# Editing a minibinder against a Bacteroidota sorting domain protein

The target was a secretion system C-terminal sorting domain-containing protein from Bacteroidota.

Target sequence: MKQFYILTTIFILSFSQIYGQTEWTGPTITVTKTDYADWTLPANQDAITANVILTRADNRGIFNIAQETEFDNNNYTSPLDTEWAIGTIADGVSTLTFNTWDNTHSADPQSIIDVDVVLHLITDDIYIDTKITAWTSGGAGGGFTYERSTDPSLSTNKFELDNSFKIYPNPSNDYIYISGLTGNEKYTIYNVLGAKIKKGVISNNEKIDIRDFTNGLYFLKFENGNTIKFLIE

Starting minibinder, 74 residues: MTEDEAEEVLFAMMEEPEITLAEHAELEGVDPDVLMRYLFVVIAKFRKKGGLTPEQQAKADEVARRLMEERRRR

## The site

Binder helix 3 lay across a largely nonpolar target patch formed by strand residues A47, I48, T49 and I53 and loop residues P42, A50 and A66. Helix 4 reached target W24, D151 and S153, while helix 2 and the preceding loop met the target's C-terminal region.

All structures and binding changes here were computed, not measured. Each variant was built on the best design so far, called the current lead, and compared with it. Edited residues always belong to the binder.

## Variant 1: V30->M, Y38->E, F40->L, K48->R

V30 had no steady contact. Y38 rested on target P42, F40 covered target I48, T49 and A50, and K48 hydrogen-bonded to the backbone of target I65.

The predicted binding verdict was unfavorable. The variant could not be placed reliably on the target. Losing two aromatic rings may have thinned the packing.

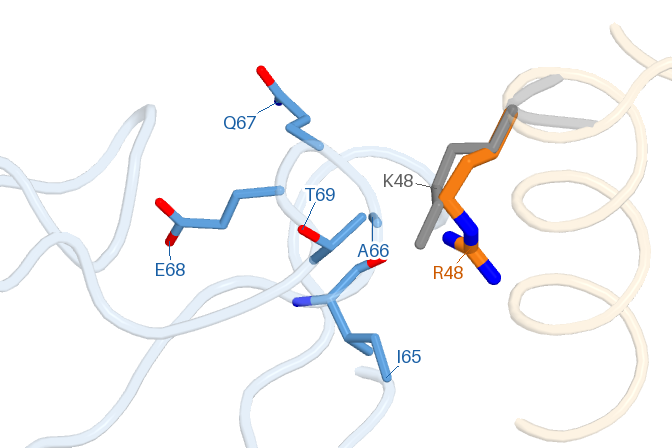
K48->R overlaid on the lead's pose near target I65 to T69, with the old side chain gray, the new one orange and target residues blue. Only one of the repeated predictions is pictured each time, with dashes for its possible hydrogen bonds; the text goes by what most predictions agree on, which may be fewer bonds.

## Variant 2: E23->W, P32->D, F40->W, E69->H

E23 formed a salt bridge with target K221 and touched target T227, F40 sat on the nonpolar patch, and P32 and E69 lacked steady partners.

Modelled binding came out weaker than for the current lead, with no trustworthy pose. Tryptophan kept position 40 aromatic but perhaps fitted poorly, and removing the salt bridge could also have mattered.

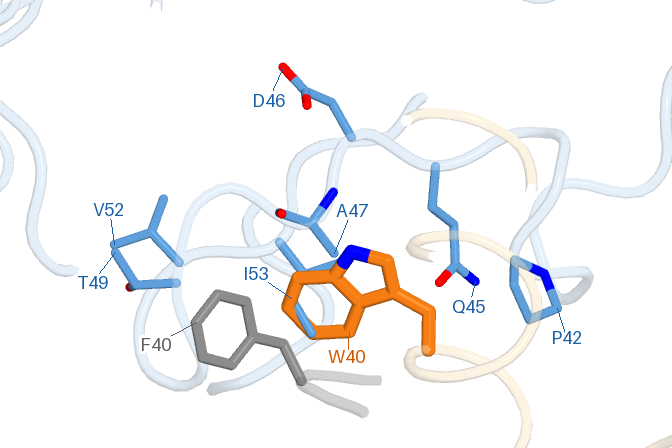
F40->W overlaid near target P42, A47, T49 and I53.

## Variant 3: E23->Q, F40->Q, A44->T, R72->Y

E23 paired with target K221, F40 covered the patch, and A44 met target A66. R72 touched target Y19, and its backbone hydrogen-bonded to target S153.

Predicted affinity decreased relative to the current lead, and the binder's placement was uncertain. Polar groups at 40 and 44 may have shed water without gaining hydrogen bonds in return.

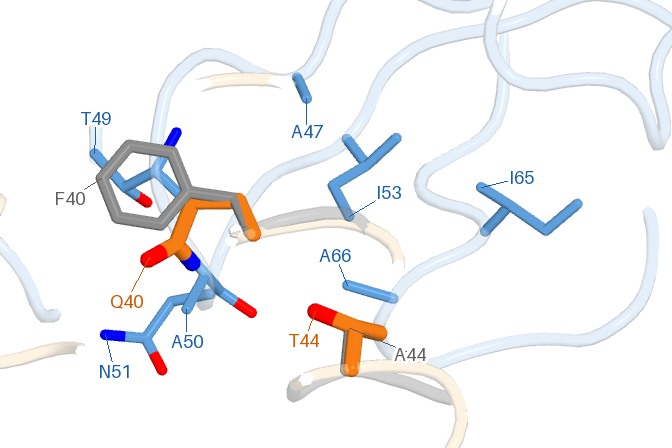
F40->Q and A44->T overlaid near target T49, A50 and A66.

## Variant 4: I19->A, L27->R, F40->L, M68->V

Besides F40 on the patch, I19 contacted target Y190, L27 met target V192 and F219, and M68 leaned on target T49.

The takeaway was that computed binding deteriorated. No dependable pose emerged. Each edit shrank or charged a hydrophobic contact residue, so the cost may have been shared.

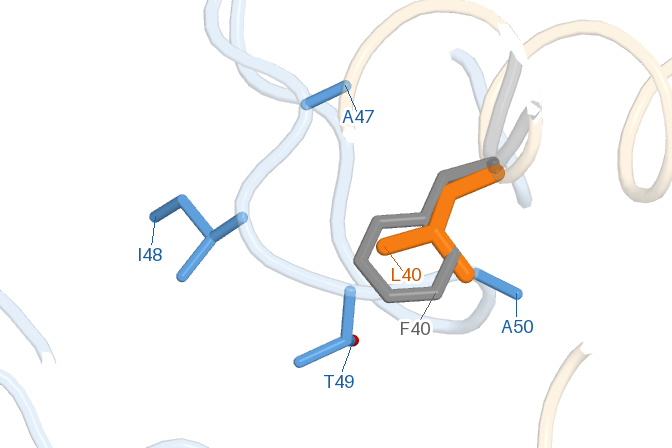
F40->L overlaid near target A47 to A50.

## Variant 5: E3->L, E18->D, F40->L, R72->A

E3 touched target P42, and E18 made a salt bridge with target K196 and a backbone hydrogen bond to target K221. F40 lay on the patch, and R72 met target Y19 and S153.

The modelled verdict on binding was unfavorable, and new contacts could not be assigned. The shorter side chains at 18, 40 and 72 possibly fell short of their partners.

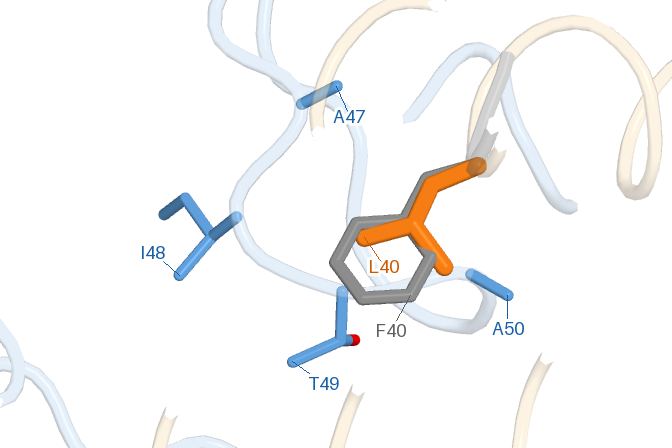
F40->L overlaid beside target A47, I48, T49 and A50.

## Variant 6: E28->R, R37->Q, V41->I, R65->A

E28 had no steady partner, and R65 only grazed target Q17 and Y19. R37 lay against target A47, and V41 against target P42 and I53.

Predicted binding came out far stronger than for the current lead, and all four edits were carried forward.

In a shifted pose, I41 kept valine's contacts and added target A47, which Q37 also touched. A65 met target F15, and R28 brushed target L193. Binder K48 gained a hydrogen bond to the backbone of target E68, while binder E26 left target F219. Isoleucine's extra carbon plausibly filled the patch better, although its contribution was not isolated.

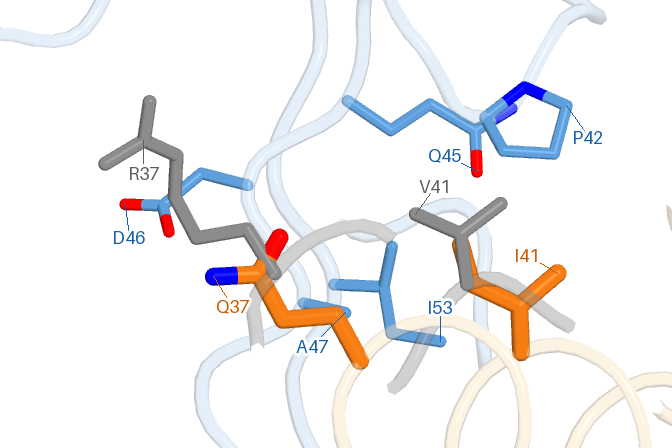
V41->I and R37->Q with target P42, A47 and I53.

## Variant 7: E3->A, A44->V, A65->L

E3 contacted target P42, A44 faced target A66, and A65 touched target F15.

Expected affinity decreased sharply against the current lead, leaving no credible pose. Enlarging two contacting alanines may have pushed the helices off the surface, though trimming E3 could have contributed.

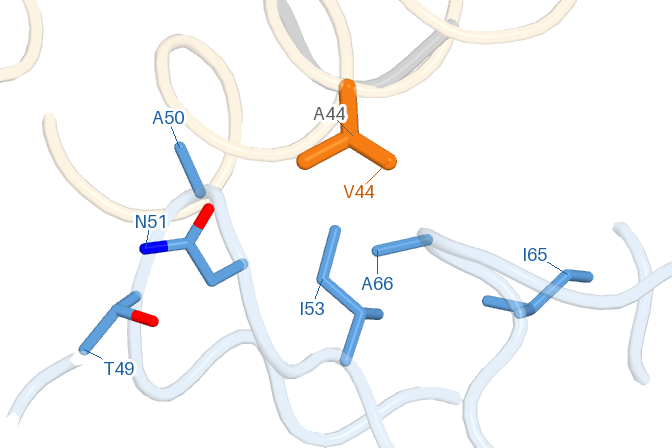
A44->V overlaid near target N51, I65 and A66.

## Variant 8: L21->V, L27->K, M36->E

In the current lead, neither L21 and L27 in helix 2 nor M36 in helix 3 held a steady target contact.

The takeaway was that predicted binding improved, and this variant became the current lead.

The new residues made no steady contacts either, but the pose moved. Binder R72 gained a salt bridge with target D151, while binder R71 lost its packing there and its hydrogen bonds with target I48 and S153. The effect was presumably indirect, since contacts at the edited positions did not explain it.

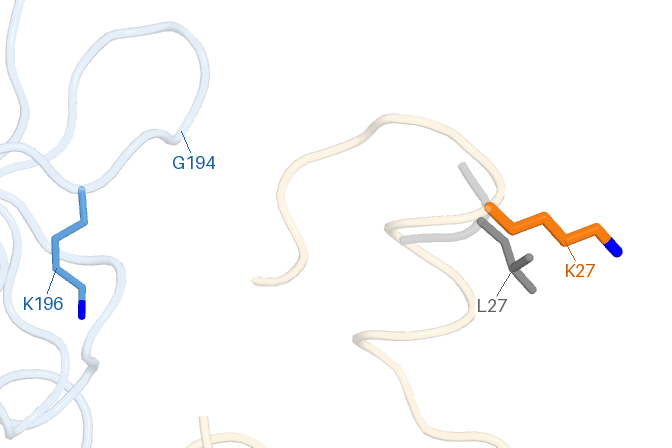
L27->K with target G194 and K196.

## Variant 9: D33->P, Q37->S, Y38->Q, F40->L

D33 had no steady contact, Q37 touched target A47, Y38 met target P42, and F40 now spanned target A47 to A50.

The computed binding verdict was strongly unfavorable, with no reliable placement. Smaller side chains probably stripped packing from helix 3, and proline may have disturbed its start.

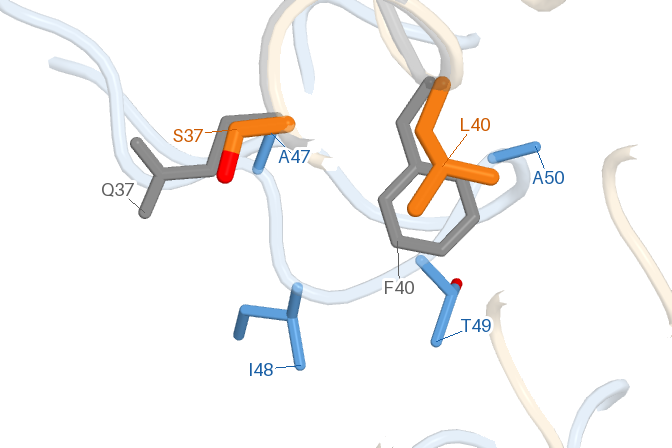
F40->L and Q37->S overlaid near target A47 to A50.

## Variant 10: F40->R, K48->Y, R72->M

F40 covered the patch, and R72 paired with target D151. K48 lay along target Q67 and hydrogen-bonded to the target backbone at I65 and E68.

Modelled binding came out far weaker than for the current lead, and the pose was unresolved. Likely costs included charge on a nonpolar surface, the missing salt bridge, and loss of lysine's ammonium group, which can serve several backbone carbonyls at once.

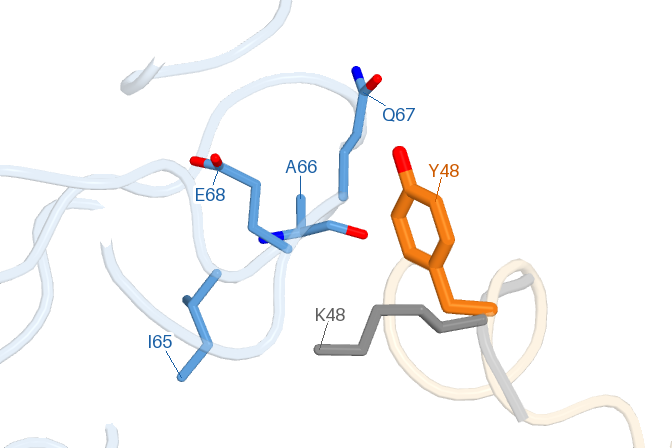
K48->Y overlaid near target I65 to E68.

## Variant 11: Y38->V, F40->V, K48->T

Y38 rested on target P42, F40 on target A47 to A50, and K48 reached the backbone of target I65 and E68.

Predicted affinity fell steeply from that of the current lead, and no convincing complex emerged. These short, beta-branched replacements probably lacked reach, and such residues also suit helices poorly.

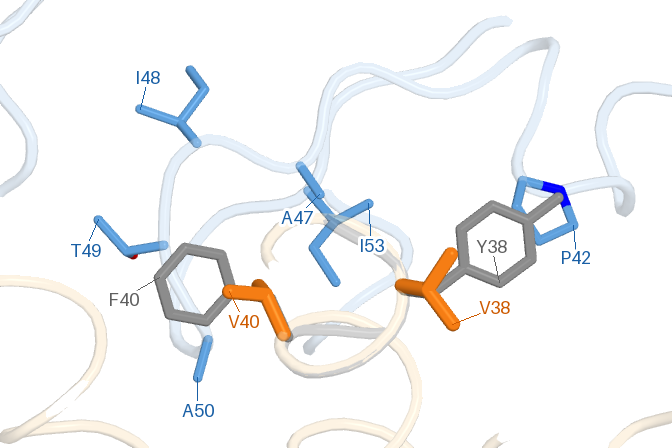
F40->V and Y38->V overlaid near target P42, T49 and I53.

## Variant 12: A44->F, A64->M, R72->V, R74->N

A44 met target A66, A64 skimmed target A50, R72 paired with target D151, and R74 had no steady partner.

The takeaway was that expected binding deteriorated greatly. Without a trustworthy pose, crowding at 44 and removal of the salt bridge remained plausible but unseparated causes.

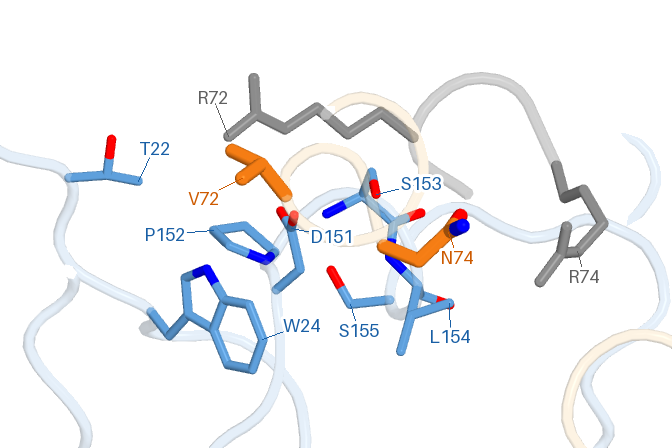
R72->V and R74->N overlaid near target W24, D151 and S153.

## Variant 13: Y38->E, F40->L, I41->R

Y38 touched target P42, F40 spanned target A47 to A50, and I41 contacted target P42, A47 and I53.

The predicted verdict on binding was heavily unfavorable, and the binder found no clear position. Burying charges at 38 and 41 against nonpolar residues was probably costly.

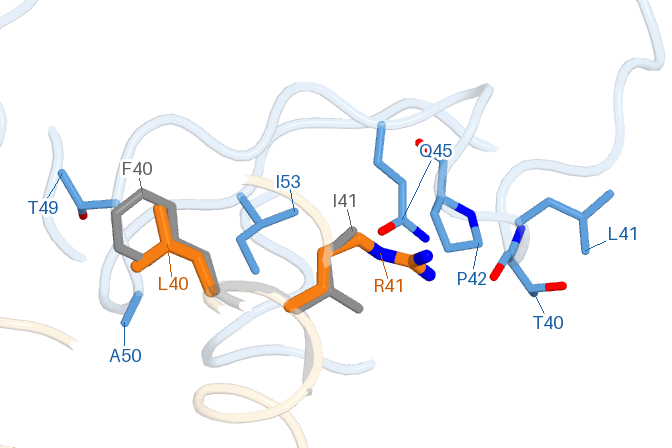
F40->L and I41->R overlaid near target P42, T49 and I53.

## Variant 14: Q37->R, F40->L, I41->R

Q37, F40 and I41 all touched target A47, with F40 and I41 covering the surrounding patch.

Computed binding came out much weaker than for the current lead, again without a dependable pose. Arginine at 37 had packed against the target in the starting design, so suspicion fell more on the two edits shared with variant 13.

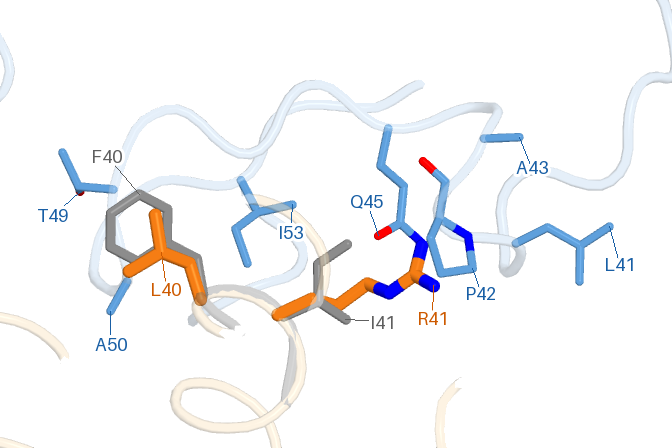
F40->L and I41->R overlaid near target P42, Q45 and A50.

## Variant 15: E3->D, I41->V, R72->Q

E3 touched target P42, I41 bridged target P42, A47 and I53, and R72 held its salt bridge with target D151.

Modelled affinity decreased greatly, and the current lead stayed.

D3 had no steady contact, V41 retained only target I53, and Q72 lay against target S153. Binder F40 lost target I48, and binder R47 lost its hydrogen bond to the backbone of target A50. New hydrogen bonds reached the target backbone at P42 and Q45 from binder Q37, and at I48 from binder R71. They apparently could not replace the lost packing and charge pairing.

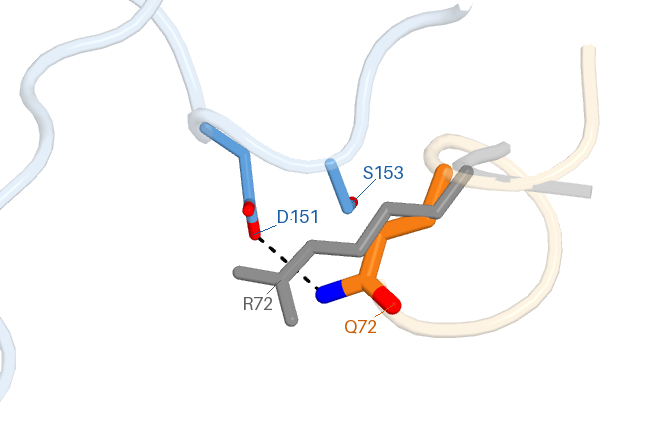
R72->Q near target D151 and S153, with the old binder overlaid on the new pose.

## The resulting design

Variant 8 was the best overall, with a confidently modelled interface and far better predicted binding than the start. It carried L21->V, L27->K, E28->R, M36->E, R37->Q, V41->I and R65->A.

Final sequence: MTEDEAEEVLFAMMEEPEITVAEHAEKRGVDPDVLEQYLFIVIAKFRKKGGLTPEQQAKADEVAARLMEERRRR

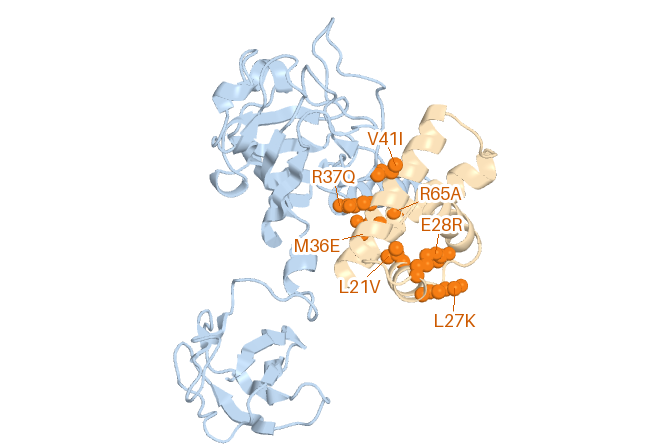
The final complex, with the target pale blue, the binder pale orange and side chains that differ from the start as orange spheres.

## What the target wants from a binder

Because edits came in groups, preferences at single positions remained inferences. The predictions favored a hydrophobic face on binder helix 3: phenylalanine at 40 over target A47 to A50, isoleucine at 41 against target P42, A47 and I53, tyrosine at 38 on target P42, and a small alanine at 44 opposite target A66.

Around that face, the favored design used long, basic side chains. Binder R47 hydrogen-bonded to target A50 and N51, binder K48 to the target backbone at I65 and E68, and binder R71 and R72 formed salt bridges with target D151.

The predictions argued against putting charge at binder positions 38, 40 or 41, enlarging A44, or replacing K48 or R72. Every variant that replaced F40 fared worse, even with leucine or tryptophan, so hydrophobicity probably had to come with the shape that fitted this patch.